The starting design was an 80-residue helical minibinder that lay against its target, an Imm32 family immunity protein from Micromonosporaceae, using its second and third helices and the loop before helix 2.

Target sequence: MDELRHCRLSVDNGELQLAGPPSALRALSQYLRRPAETWNVAITNGSVSQEVSSGPLLVSLRGVTTLHFSGGRQFLDIVWDALDGVAEQAMTADDRSINRHQHIEYFPGDEYRSPDSVPLVIVADWPE

Starting binder: MTLEEVERAIVELARQIKENDVSLNKYDIKLIEELYEKYMRDKESGEASPEEVVAAAELLMINLYLMLMIHLRFVARNSR

The predicted pose of the binder on its target:
């Protein structure tokens, strides 16, 4: 739980950014994978919430500071996989001049992600 | 664009995605694979019109372009 407080939410030019060190991103992934129907977890400058549903992944900003994920579990795995993947890439990267990141964004022809989603980037960074 | 032009663009975009170390999750890759398979089926099938083959190829090209462009936009904004 305290690890999750190292995750941070921000908004830049209509894009949501969820950033944190690799260990925090992995901790968030493990937390969100748990079998409950809904989650709401405090992070720095906001919260992350998740709701299991039947549709494609929908990424939204609720209120001012809540990053919300909804969808069938098979589609929520997009977020979980991205959190784990960015963390892994950051741990193995030789060059830290640019932070490892993955975009979660609707693309034409995509049946996994809702076109109603707000664009999201997940960023692994290192505390200084 | 002609089919040949679209096909060359696909190859070049794939090269740039690799050269820029663009991080794609397994679902991005799956989407690209599905679009590639659709394009190949349409190209090899006697049922798809020439226009449908180009449209399938263009959808693949557009996806690669967007994946590269959002990565490059992020790098530009975050490189100071």

The binder's loop reached target Q89, R100 and Q102. Helix 2 formed salt bridges with target D77 and R113, while helix 3 ran from target F107 and P108 to a patch around V121 and V123. All structures and binding outcomes here were computed, not measured. Each round mutated the parent, meaning the best binder so far.

Round 1 compared D42Y/I70H with the starting design, and predicted binding was better. In helix 3, H70 kept isoleucine's contacts with target H103, E105 and F107 and added a hydrogen bond to E105. Y42, in helix 2, had no steady contact, so the new bond is the likelier explanation, though it was not tested alone. This became the parent.

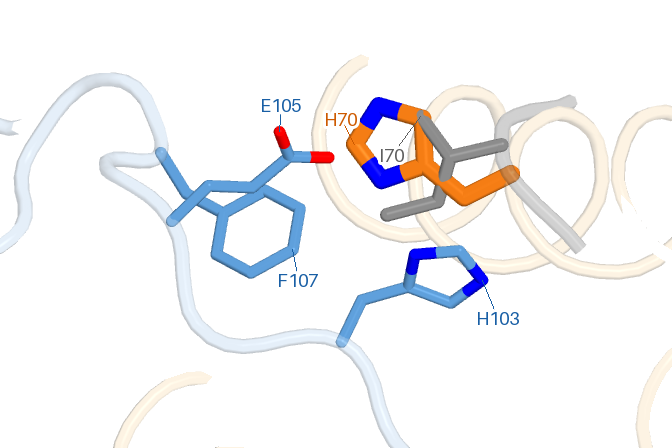
I70H beside target H103, E105 and F107, with the old side chain gray, the new one orange and target residues blue. Throughout, dashed lines are the polar contacts of just the one model drawn; some don't hold up in repeat predictions, and the text doesn't count them.

In round 2, modelled binding for D28Q/K30V seemed far weaker than the parent's. Both sit in helix 2. V30 still packed on target Y112, but neutral Q28 gave up the salt bridge to target R113, probably the costlier change.

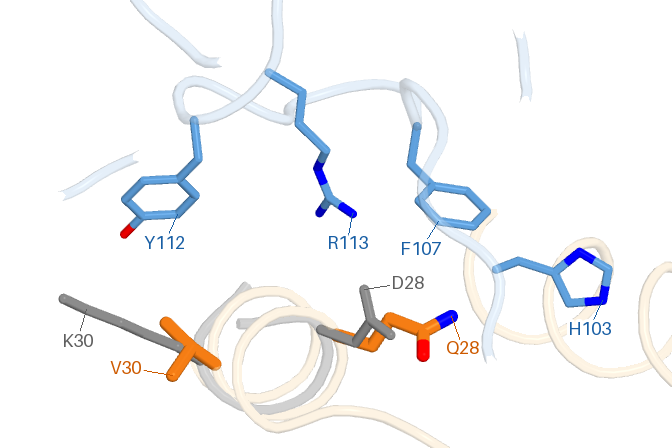
D28Q/K30V with target H103, F107, Y112 and R113.

Round 3's V22Y/L24N/N25Y was expected to weaken binding greatly. In the loop, Y22 and N24 offered little contact. Y25 packed on target H101 and Q102, but binder S23 and K26 lost hydrogen bonds to target Q102 and D81, suggesting a disturbed loop.

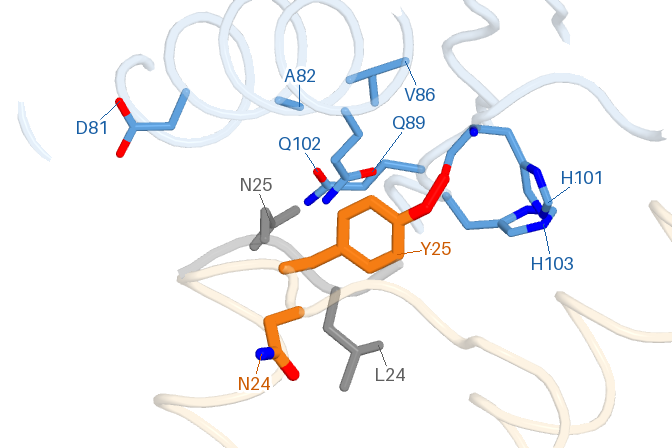
L24N and N25Y near target D81, Q89, H101 and Q102.

Given K26S/L31Y in round 4, the binder was predicted to bind worse. In helix 2, Y31 left target F107 and hydrogen-bonded to the target backbone from P108 to D110. S26 hydrogen-bonded to target D81 but lost lysine's salt bridge to D77. The new bonds apparently did not repay the losses.

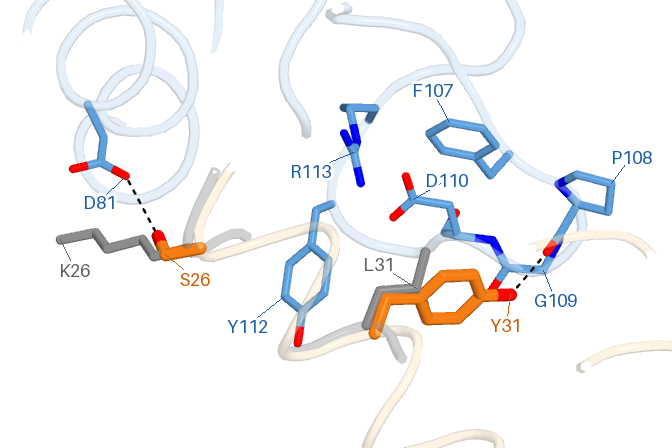
K26S/L31Y with target D81, F107, P108, G109 and D110.

Carrying D28E/L66K/F74A, the modelled complex of round 5 appeared far less stable. It could not be placed reliably, so the new contacts are unknown. The mutations lengthened the acid facing target R113, put a charge where leucine had covered target F107 and P108, and removed a helix 3 ring from target V121 and V123.

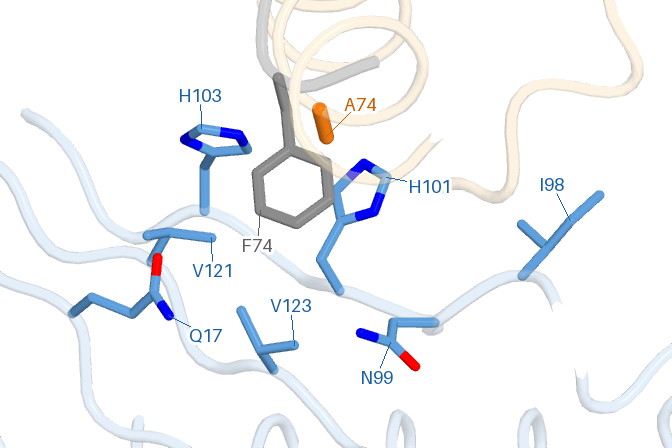
F74A and the site around target H101, V121 and V123.

Round 6 brought Y27F/L35R/I62E, which improved predicted binding. In helix 2, F27 gave up a hydrogen bond to target D77 but kept its packing on D77 and I78 and added Y112. R35 reached the backbone of target P108 and G109, where leucine had made no steady contact. In helix 3, E62 settled against target P108. Any of these could have helped, and all three passed into the new parent.

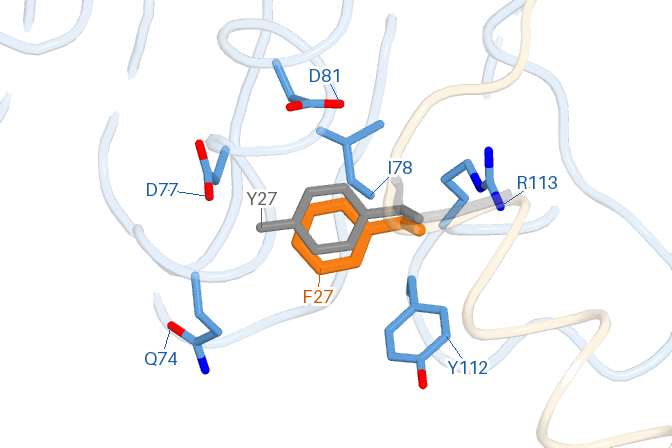
Y27F among target D77, I78 and Y112.

Round 7 set L24A/N63D/R77S against that parent, and predicted binding was far worse. In helix 3, D63 lost the hydrogen bond to target P108's backbone, which aspartate cannot normally donate, and S77 lost the salt bridge to target E15. In the loop, A24 made backbone hydrogen bonds to target Q89 and Q102, but binder S23 lost its own bonds to both.

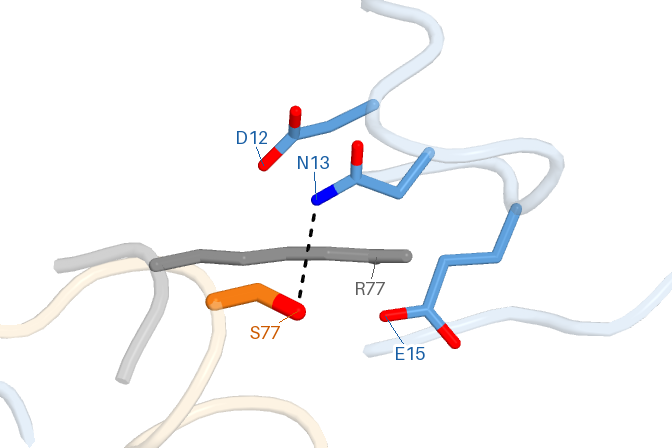
R77S near target D12, N13 and E15.

For K30E/V75I in round 8, computed binding seemed about level with the parent's. E30 only grazed target Y112, and I75, in helix 3, packed on target I98 as valine had. Lysine's packing at position 30 therefore looked dispensable. The parent stayed.

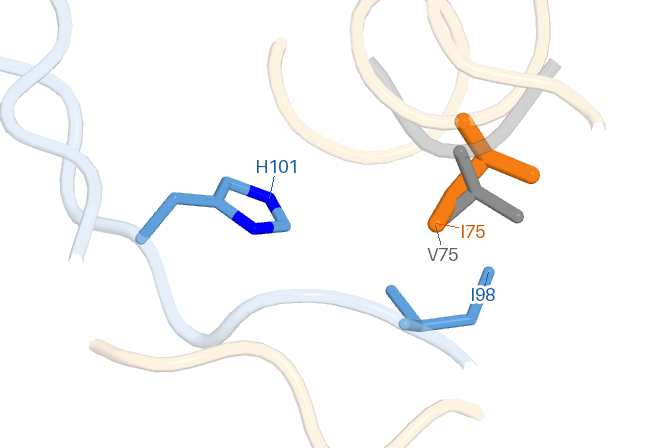
V75I beside target I98 and H101.

Round 9's N25D/E62V was expected to make binding much weaker. V62 still packed on target P108. In the loop, D25 lost a backbone hydrogen bond to target Q102, and binder K26 lost one to target D81. An acid so close to D81 may have been unwelcome.

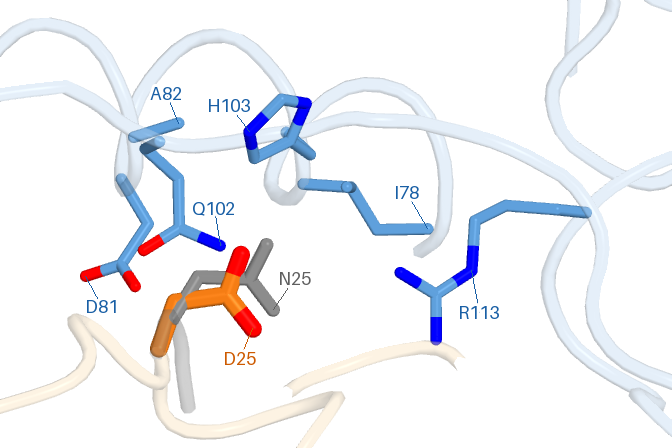
N25D with target D81, Q102 and R113.

With S23A/N25D/F74Y in round 10, the binder would likely bind worse, the modelling indicated. Y74 kept phenylalanine's packing partners, so the visible damage lay mainly in the loop. A23, lacking a hydroxyl, lost the bond to target Q89, and D25 hardly reached target Q102.

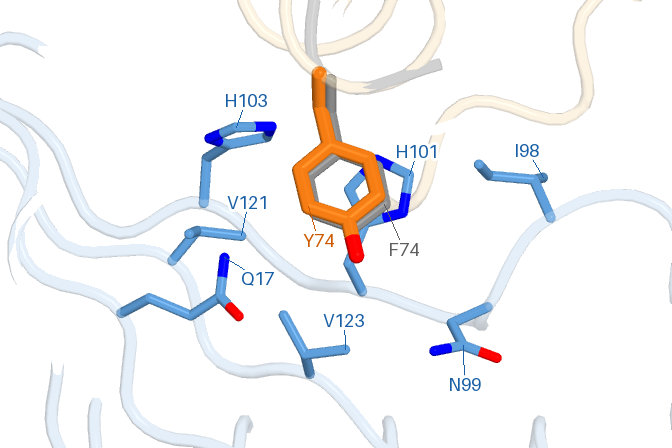
F74Y against target I98, H101, V121 and V123.

Carrying D21T/L24K/R77Q, round 11's complex was predicted to be far less stable. No trustworthy binding pose emerged. Besides adding a lysine to the loop, the mutations removed the charges that had paired binder D21 with target R100 and binder R77 with target E15, a plausible cause.

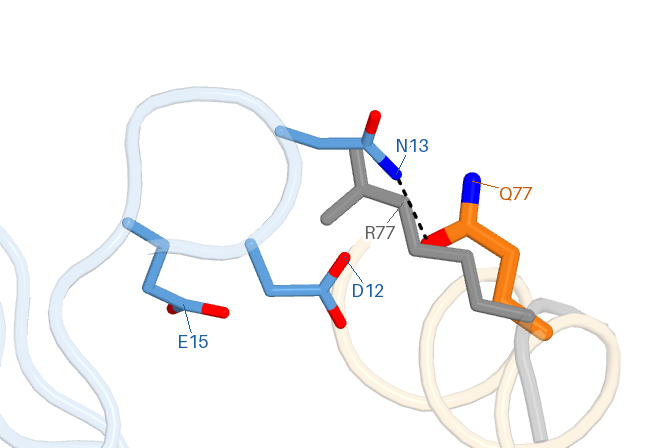
R77Q and the site around target D12, N13 and E15.

Round 12 tried L24F/E62D/L66E, which sharply worsened predicted binding. F24 made a backbone hydrogen bond to target Q102, but in helix 3, both D62 and E66 came away from target P108, as did binder L59. A charge at position 66 probably suits the nonpolar rings of target F107 and P108 poorly.

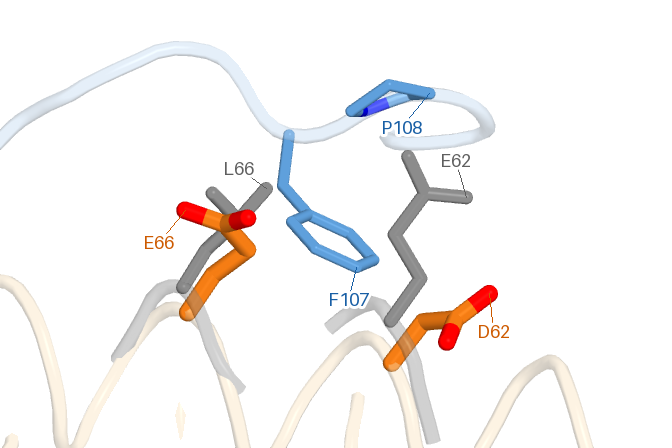
E62D and L66E beside target F107 and P108.

In round 13, N25D/L59Y/S79R was judged far worse than the parent in predicted binding. D25 found a salt bridge with target R113, but the loop's hydrogen bonds to target Q102 were disrupted. Y59 only brushed target P108, where leucine had packed, and R79, in the binder's tail, scarcely reached target I98.

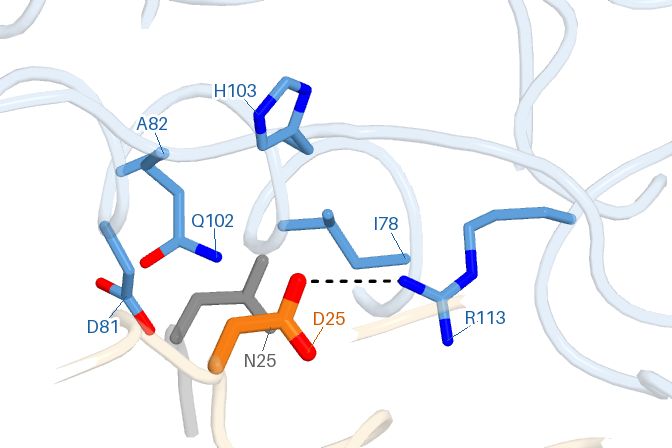
N25D near target D81, Q102 and R113.

Modelled binding for round 14's F27K/L59F/L66F seemed weaker than the parent's. Both new phenylalanines kept the leucines' partners on the target. K27 formed a salt bridge with target D77, while binder K26 lost that bridge and its hold on target D81. The neighboring lysines may have competed for one acid.

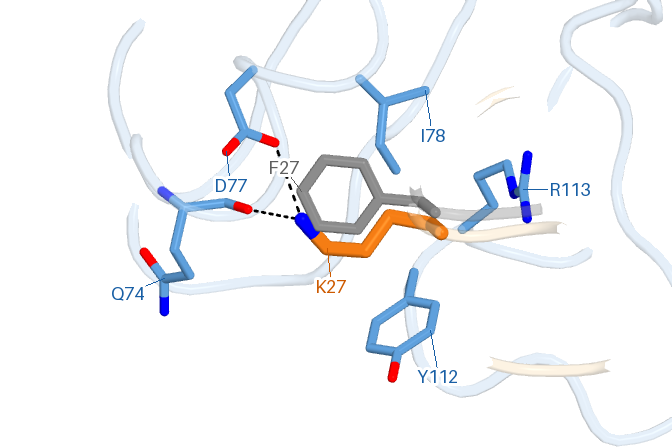
F27K with target Q74, D77, I78 and Y112.

There was reason to expect weaker binding from S23Q/F74H/R77T in round 15. Q23 lost serine's hydrogen bonds to target Q89 and Q102. The more polar H74 left target I98, V121 and V123 and hydrogen-bonded to E15, while T77 swapped the E15 salt bridge for contact with target N13. Lost hydrophobic packing plausibly contributed.

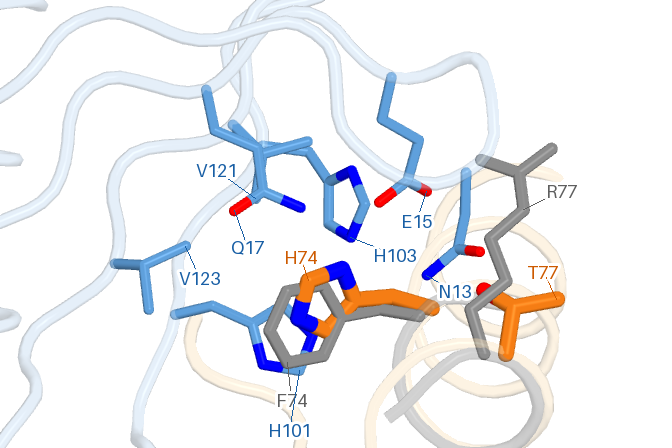
F74H and R77T with target N13, E15, H101, V121 and V123.

Given M69I/H70R/N78H in round 16, the binder was predicted to bind better. All three lie in helix 3. R70 no longer packed on target F107, but turned the hydrogen bond with E105 into a salt bridge and reached the backbone of target Y106. H78 added a hydrogen bond to target Q17, while I69 made no steady contact. Charge pairing offers a likely explanation, though no mutation was isolated. This became the parent.

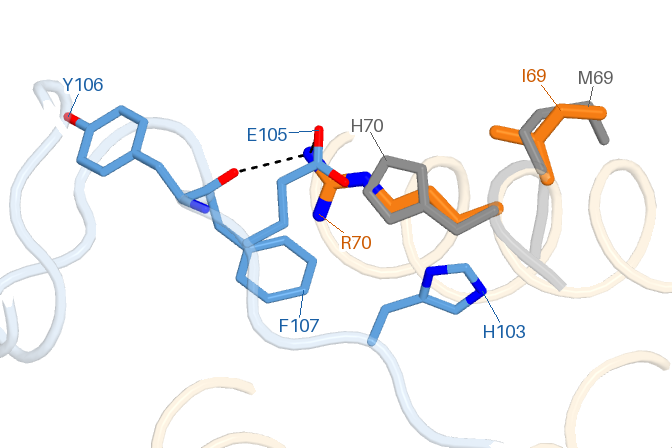
M69I and H70R near target H103, E105, Y106 and F107.

Carrying T2S/P50E, round 17's modelled complex appeared about as stable as the parent. Neither position, one at the N-terminus and one in helix 3, made steady target contact before or after. The parent was kept.

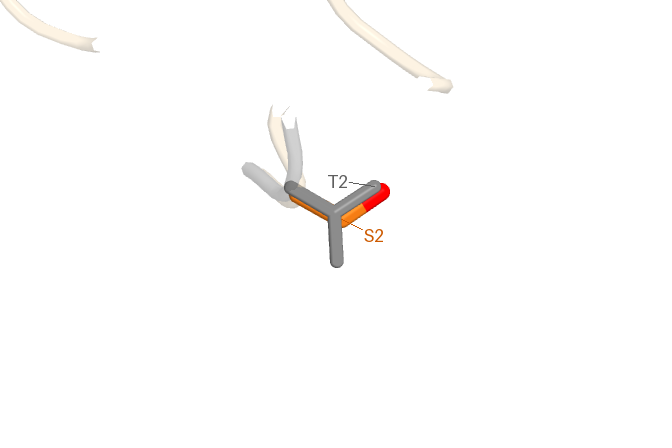
T2S, with no target residue close enough to be drawn.

Round 18 tried L24K/D28H/N63I, which worsened predicted binding. H28 packed on target F107 instead of pairing with R113, and I63 stayed on F107 but could not hydrogen-bond to target P108. K24 added little, and binder N25 lost its backbone bond to target Q102. Packing apparently could not replace these polar contacts.

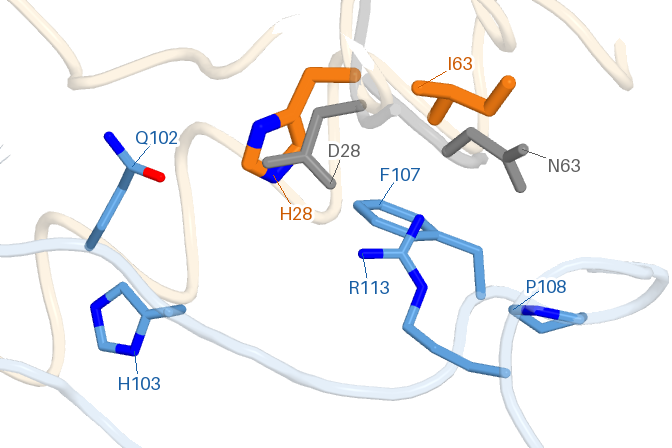
D28H and N63I with target F107, P108 and R113.

The best design overall came from round 16. It carried Y27F/L35R/D42Y/I62E/M69I/I70R/N78H relative to the start, and was predicted to bind far better, with a confidently modelled interface.

Final binder: MTLEEVERAIVELARQIKENDVSLNKFDIKLIEERYEKYMRYKESGEASPEEVVAAAELLMENLYLMLIRHLRFVARHSR

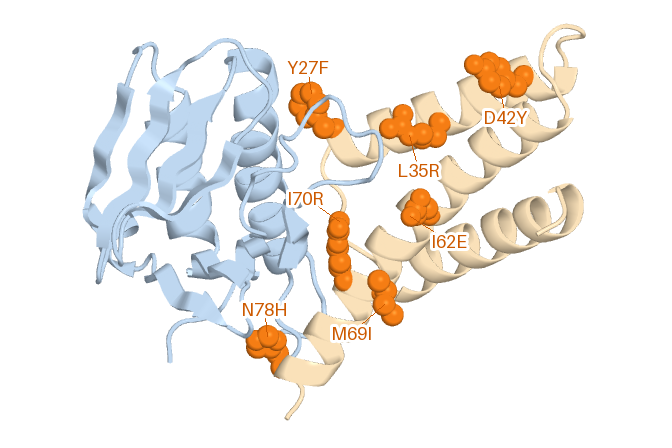
The final complex, with the target pale blue, the binder pale orange and side chains that differ from the start as orange spheres.

Because mutations came in groups, the preferences at single positions are inferences. The predictions favor a nonpolar core: binder F27 on target I78 and Y112, L31, L59, L66 and M67 around target F107 and P108, and F74 on target V121 and V123. Around it they favor matched charges, with binder D21 facing target R100, K26 facing D77, D28 facing R113 and R70 facing E105. They also favor hydrogen bonds from binder S23 and N25 to target Q102, from N63 and R35 to the target backbone at P108 and G109, and possibly from H78 to target Q17.

The changes to avoid are those that accompanied weaker predicted binding: an acid at binder position 25, a second lysine beside K26, a charge at 66, a small or polar residue at 74, and replacement of S23, D28, N63 or R77. Variants that gained new contacts while disturbing the loop's hydrogen bonds repeatedly fared worse, so the predictions favor leaving that network intact.